The binder covered a patch of β-strands and adjoining loops on a U32 family peptidase C-terminal domain-containing protein from Marinimicrobium alkaliphilum. This surface combined a tryptophan and several aliphatic side chains with polar and charged groups. All structures and binding effects were computed, not measured.

Target sequence: QQWVAEPVAEQGGWTEVDAKNGFAVGDRLTLLTPAGNHTFTPTALRDKTGQPIERAPGSGHRVQLQLPEGCEPSMALVVREL

Starting minibinder, 76 residues: SNRETIRAMIRALIEVQELANAGASNKVVVAKLEEYKKKFEEYYRRAKEEVGEDDPDLKTIASLLRIYQRWINAFQ

Predicted complex (target, then binder):
């Protein structure tokens, strides 16, 4: 598994994340939390200004995605299966 | 390597989830998290001396160690 994002803030149904490695709309991702794993496939991503994008660049770029309901972002990691 | 250590740290969190799901007490889960955290902190200190704290993989390890502490707190 590869760590692709760390959630840093919530805003209006969107989660701002710090991208660690690149990922894209349509990738199968997993949210790891103390309470369990939540697999999801993002259907939309936004850049830091809220503009739609298809791919998050890695290396510390800030992007927005929607996480599964009920998650506590401060305890979570977003990973991709290798 | 630092990359292998990052993968091991993520695997360890999954193992901890499996312990909790199997019915292990919070005390047992916290003890396991602390054991892993201590192991990876020792790795971090040595790796920092060799490559410096600005190395991207080392920054990732430092971030994961903060997440380990958050998980410890969540189970207490």
């Amino acid at each position: 598994q590869q760590w692709v994002a760390e959630p840093v803030a919530e805003q209006g149904g969107w989660t701002e994340v710090d991208a660690k490695n690149g990922f894209a709309v349509g990738d199968r991702l997993t949210l790891l939390t103390p309470a369990g794993n939540h697999t999801f496939t993002p259907t939309a991503l936004r850049d830091k200004t809220g503009q739609p994008i298809e791919r998050a660049p890695g290396s510390g770029h800030r992007v927005q995605l929607q996480l599964p309901e009920g998650c506590e972002p401060s305890m979570a990691l977003v990973v991709r299966e290798l | 390597s630092n990359r292998e250590t990052i993968r091991a740290m993520i695997r360890a969190l999954i193992e901890v989830q499996e312990l909790a799901n199997a019915g292990a007490s919070n005390k047992v889960v916290v003890a396991k998290l602390e054991e892993y955290k201590k192991k990876f902190e020792e790795y971090y200190r040595r790796a920092k001396e060799e490559v410096g704290e600005d190395d991207p993989d080392l920054k990732t390890i430092a971030s994961l160690l903060r997440i380990y502490q958050r998980w410890i707190n969540a189970f207490q």

Binder helices 1 and 3 formed the interface. Their Ile10, Thr60, Ser63, Leu64 and Ile67 surrounded target Trp3, while Ile14 lay against target Leu32. Binder Gln17, Trp71, Ala74 and Phe75 met the target turn from Thr33 to Asn37, and binder Arg70 paired with target Glu6. Each variant carried replacements in the working design, the best binder up to that point.

## Variant 1

Replacing isoleucine 14 with valine and leucine 64 with asparagine made predicted binding much weaker. No reliable complex was modelled. The original side chains had touched target Leu32 and Trp3, respectively, so shortening one and making the other polar may have reduced hydrophobic contact on both helices.

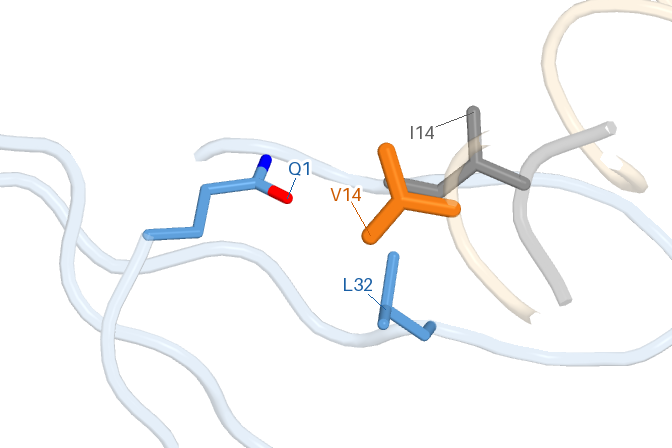
Isoleucine 14 to valine near target Gln1 and Leu32, with the old side chain gray, the new one orange and target residues blue. In every panel, a dashed line is a polar contact in that particular model; the text follows the consensus of the predictions, so the two can differ.

## Variant 2

Isoleucine 14 to phenylalanine and leucine 64 to tyrosine gave weaker predicted binding. The binder's placement was uncertain, but rigid rings may have fitted less well than aliphatic chains against target Leu32 and Trp3.

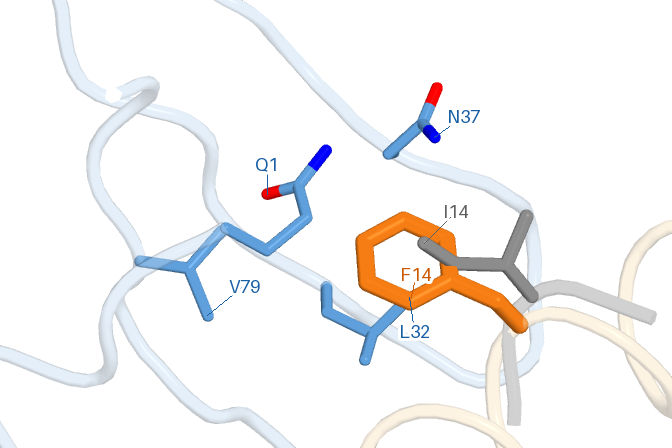
Isoleucine 14 to phenylalanine, with target Gln1, Leu32, Asn37 and Val79.

## Variant 3

Predicted binding weakened with isoleucine 10 to leucine and leucine 13 to tyrosine. Binder Leu10 still met target Trp3. Whereas Leu13 had only grazed target Leu77, Tyr13 lay against target Leu32, Thr33 and Leu77 and hydrogen-bonded to the target backbone at Leu32 and Met75. However, binder Trp71 lost its own Met75 bond and Thr33 contact, suggesting that the tyrosine competed for an occupied site.

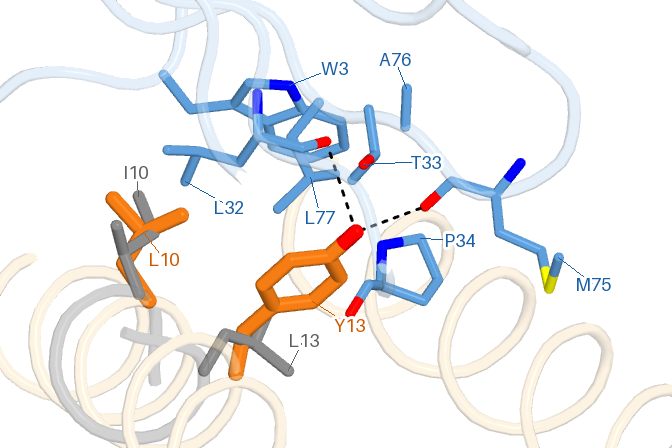
Leucine 13 to tyrosine and isoleucine 10 to leucine, with target Trp3, Leu32, Thr33, Met75 and Leu77.

## Variant 4

Glutamine 17 to tyrosine, together with alanine 74 to histidine, weakened predicted binding. Binder Gln17 had hydrogen-bonded to target Asn37 and the backbone of Thr33 and Gly36, whereas tyrosine merely rested against Gly36 and Asn37. Binder His74 kept alanine's contacts with target Pro34 and Met75, leaving the lost bonds as one possible cause.

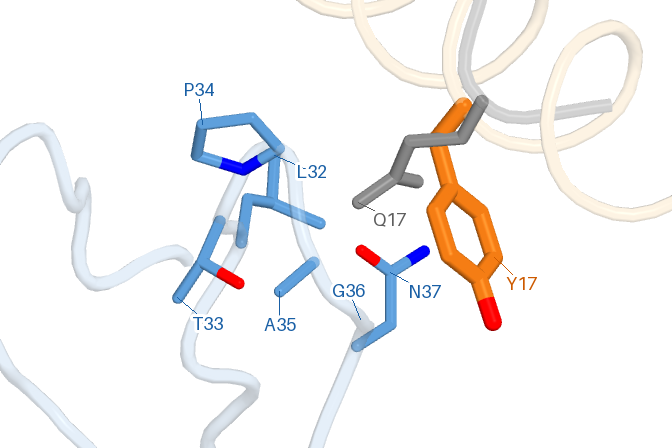
Glutamine 17 to tyrosine beside target Leu32 through Asn37.

## Variant 5

When glutamine 17 to tyrosine was paired with arginine 70 to threonine, predicted binding was much weaker. No dependable pose emerged. A short, neutral threonine could not have reproduced the salt bridge from binder Arg70 to target Glu6, which may have compounded any cost of the tyrosine.

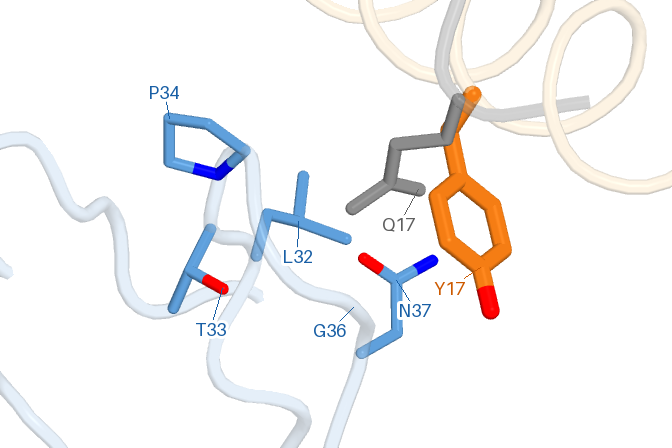
Glutamine 17 to tyrosine, with target Thr33, Gly36 and Asn37.

## Variant 6

Glutamine 17 to serine, asparagine 21 to glutamine and proline 56 to histidine produced stronger predicted binding. The smaller Ser17 preserved the hydrogen bonds to target Thr33, Gly36 and Asn37. Binder Gln21 reached target Gly36, where the shorter asparagine had made no stable contact, while position 56 had no steady partner before or after. A closer fit around the turn may have helped. All three replacements entered the working design.

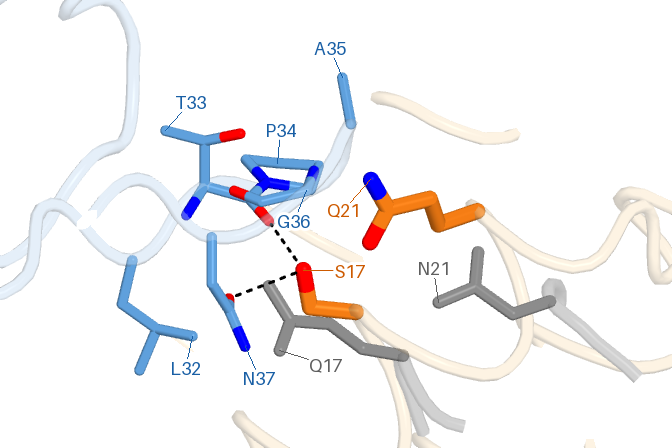
Glutamine 17 to serine and asparagine 21 to glutamine beside target Leu32 through Asn37.

## Variant 7

Predicted binding was much weaker after leucine 13 to aspartate, glutamate 18 to lysine and isoleucine 67 to valine. The complex could not be modelled reliably. Binder Leu13 had contacted target Leu77, and Ile67 both target Trp3 and Leu77, so a new charge and a shortened side chain plausibly disrupted this nonpolar cluster. Binder Glu18 had only brushed target Asn37.

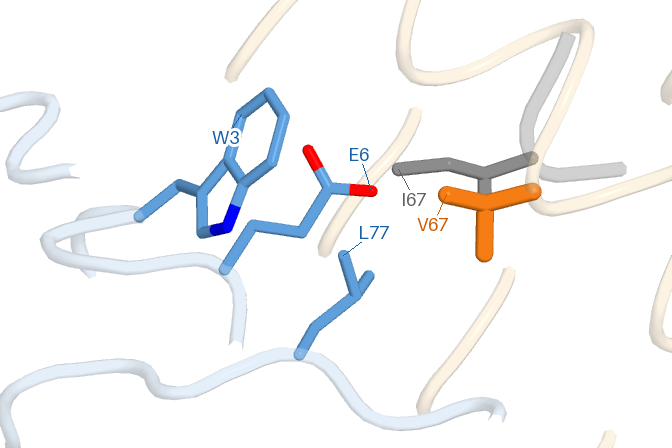
Isoleucine 67 to valine, with target Trp3, Glu6 and Leu77.

## Variant 8

Combining isoleucine 10 to arginine with isoleucine 67 to valine greatly weakened predicted binding and left the pose uncertain. Both isoleucines had leaned on target Trp3, whose broad ring probably suited their hydrocarbon chains better than the charged or shorter substitutes.

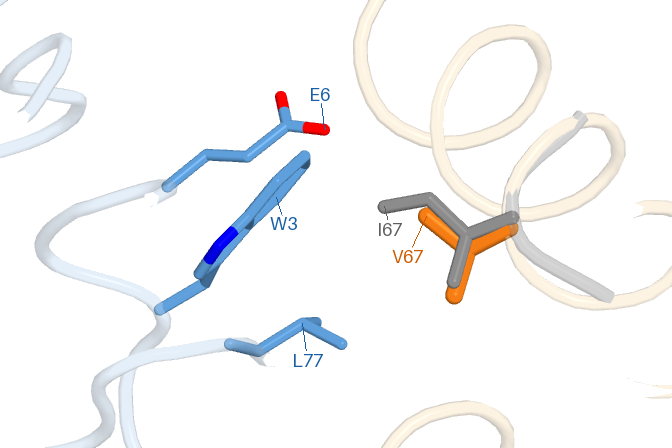
Isoleucine 67 to valine, overlaid on the earlier design's pose, with target Trp3, Glu6 and Leu77.

## Variant 9

With isoleucine 10 to glycine and glutamate 18 to arginine, predicted binding was much weaker. No convincing placement was found. Glycine removed a side chain that had covered target Trp3, and its flexibility may also have destabilized binder helix 1.

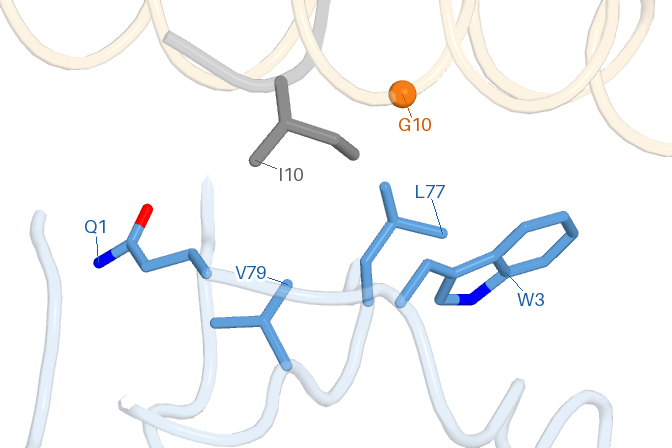
Isoleucine 10 to glycine, with target Gln1, Trp3, Leu77 and Val79.

## Variant 10

Isoleucine 14 to methionine and serine 17 to alanine left predicted binding essentially unchanged. Methionine retained isoleucine's contacts with target Gln1 and Leu32. Alanine exchanged serine's hydrogen bonds for contact with target Gly36, suggesting that those bonds were dispensable with a small residue, unless methionine offset their loss. Neither replacement was kept.

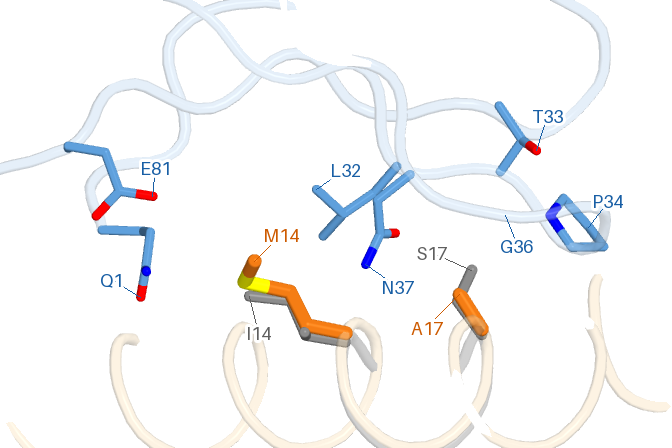
Serine 17 to alanine and isoleucine 14 to methionine, with target Gln1, Leu32, Gly36 and Asn37.

## Variant 11

Glutamate 18 to leucine and arginine 70 to histidine resulted in weaker predicted binding. Binder His70 still touched target Met75 but lacked the salt bridge to Glu6, a likely cost of its shorter, mostly neutral side chain. Binder Leu18 found no stable partner, and Ser17 lost its bond to target Gly36.

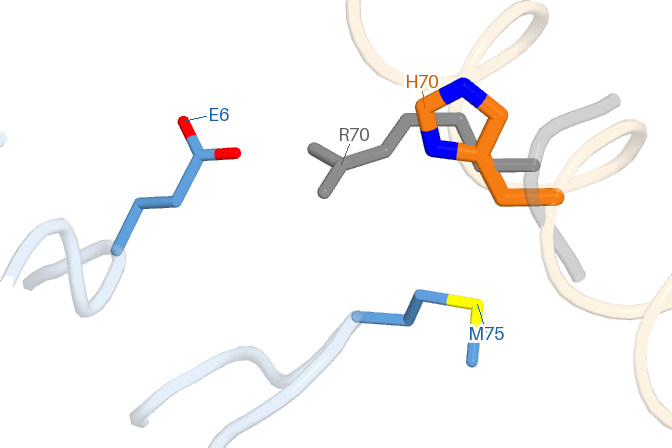
Arginine 70 to histidine, with target Glu6 and Met75.

## Variant 12

The variant carrying arginine 7 to leucine and isoleucine 10 to tryptophan was predicted to bind much more weakly. Its pose was unresolved. Binder Arg7 had scarcely reached target Gln1, so crowding by the large Trp10 beside target Trp3 seemed the likelier explanation.

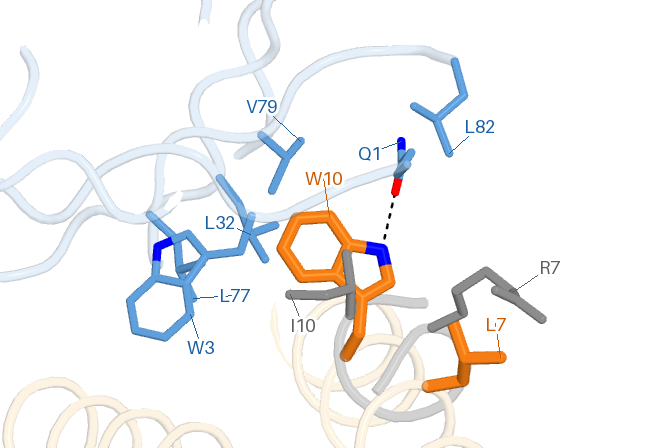
Isoleucine 10 to tryptophan and arginine 7 to leucine, with target Gln1, Trp3, Leu77 and Val79.

## Variant 13

Predicted binding strengthened with threonine 60 to leucine and alanine 74 to asparagine. The contacts did not explain this, since binder position 60 still met target Trp3 and position 74 still met target Met75. The larger, nonpolar leucine may have covered the tryptophan ring more fully. Both replacements were carried forward.

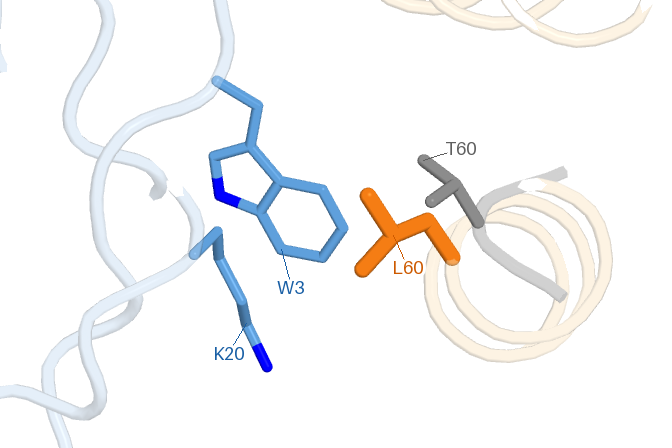
Threonine 60 to leucine, with target Trp3 and Lys20.

## Variant 14

Serine 17 to arginine and leucine 64 to tyrosine made predicted binding much weaker, with no trustworthy model of the complex. Serine had hydrogen-bonded to target Thr33 and Asn37, and leucine had adjoined target Trp3. Either site may have lacked room for its bulkier occupant.

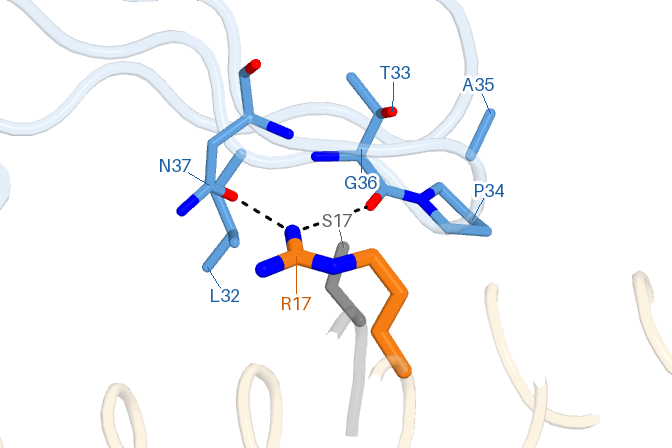
Serine 17 to arginine beside target Leu32 through Asn37.

## Variant 15

After isoleucine 10 to tyrosine and histidine 56 to arginine, predicted binding was much weaker. Binder position 10 traded target Trp3 and Val79 for contact and a backbone hydrogen bond with Gln1. Binder position 56 switched from target Ser59 to bonds with Lys20 and Asn21. Binder Leu13 and Trp71 also lost target Leu77 and Leu32, respectively. The new polar bonds apparently could not repay the lost hydrophobic packing.

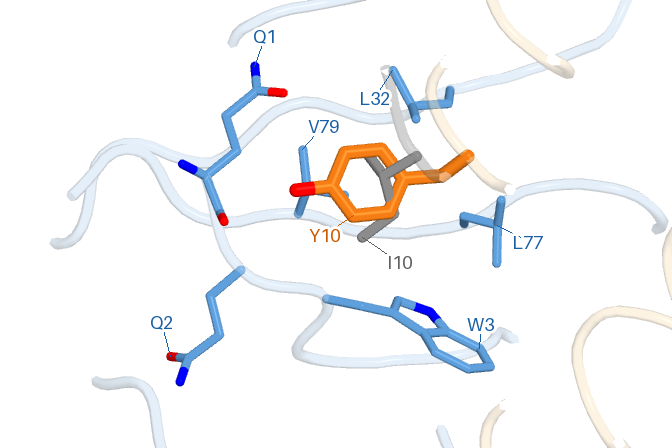
Isoleucine 10 to tyrosine, with target Gln1, Trp3, Leu77 and Val79.

## Variant 16

Arginine 7 to isoleucine with tryptophan 71 to leucine sharply weakened predicted binding. The binder could not be placed with confidence. Its Arg7 had been peripheral, but Trp71 had spanned target Leu32, Thr33 and Pro34 and hydrogen-bonded to the Met75 backbone. Leucine offered neither that breadth nor a side-chain donor, which probably mattered.

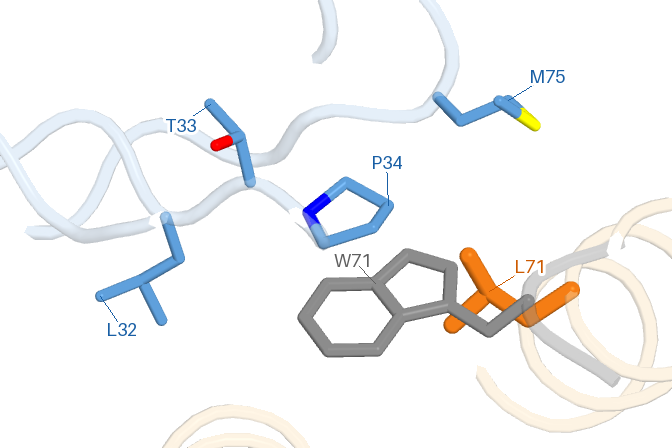
Tryptophan 71 to leucine, with target Leu32, Thr33, Pro34 and Met75.

## Variant 17

Isoleucine 14 to arginine and serine 63 to aspartate gave stronger predicted binding. Arg14 stayed against target Leu32 and added a salt bridge to Glu81, while Asp63 stayed against target Trp3 and added one to Lys20. Binder His56 also gained bonds to target Lys20 and Asn21, and binder Leu64 reached target Leu77. Matching charges without sacrificing packing probably explained the gain, and both replacements joined the working design.

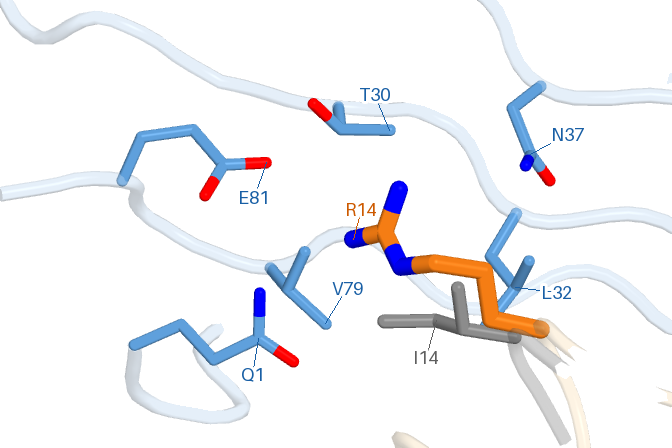
Isoleucine 14 to arginine, with target Gln1, Leu32 and Glu81.

## Variant 18

With arginine 11 to aspartate and leucine 64 to methionine, predicted binding was stronger. Binder Arg11 had lacked a steady partner, whereas Asp11 hydrogen-bonded to target Gln1, which binder Ile10 now touched as well. The flexible, nonpolar methionine preserved leucine's contacts with target Trp3 and Leu77. Both replacements were kept, although their contributions could not be separated.

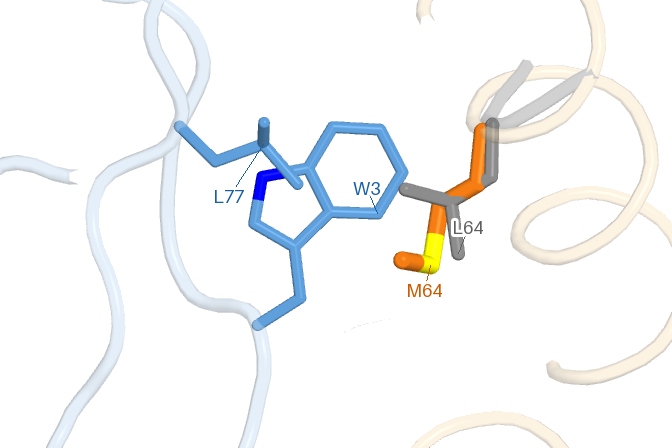
Leucine 64 to methionine, with target Trp3 and Leu77.

## Resulting design

The best design combined the replacements of variants 6, 13, 17 and 18. Its predicted binding was much stronger than that of the starting binder, and its interface was modelled with confidence.

Final sequence: SNRETIRAMIDALREVSELAQAGASNKVVVAKLEEYKKKFEEYYRRAKEEVGEDDHDLKLIADMLRIYQRWINNFQ

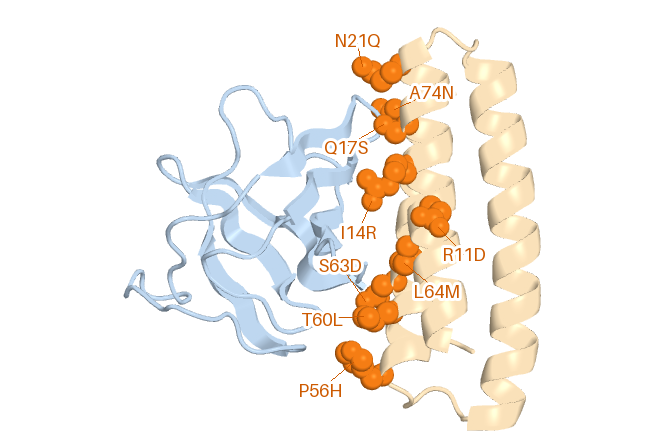
The final complex, with the target pale blue, the binder pale orange and side chains that differ from the start as orange spheres.

Because replacements were always made together, preferences at single positions remained inferences. The predictions favored a nonaromatic hydrophobic cluster over target Trp3 and Leu77, supplied by binder Ile10, Leu13, Leu60, Met64 and Ile67. At the target turn they favored binder Trp71, with its broad ring and backbone hydrogen bond, alongside Gln21 and a small residue at position 17.

Around this core, they favored polar partners: binder Arg14 for target Glu81, Asp63 for target Lys20, Arg70 for target Glu6 and Asp11 for target Gln1. Changes to avoid in the binder, by the same predictions, were replacing Ile10, Arg70 or Trp71, shortening Ile67, and introducing aspartate or tyrosine at 13, tyrosine or arginine at 17, or asparagine or tyrosine at 64.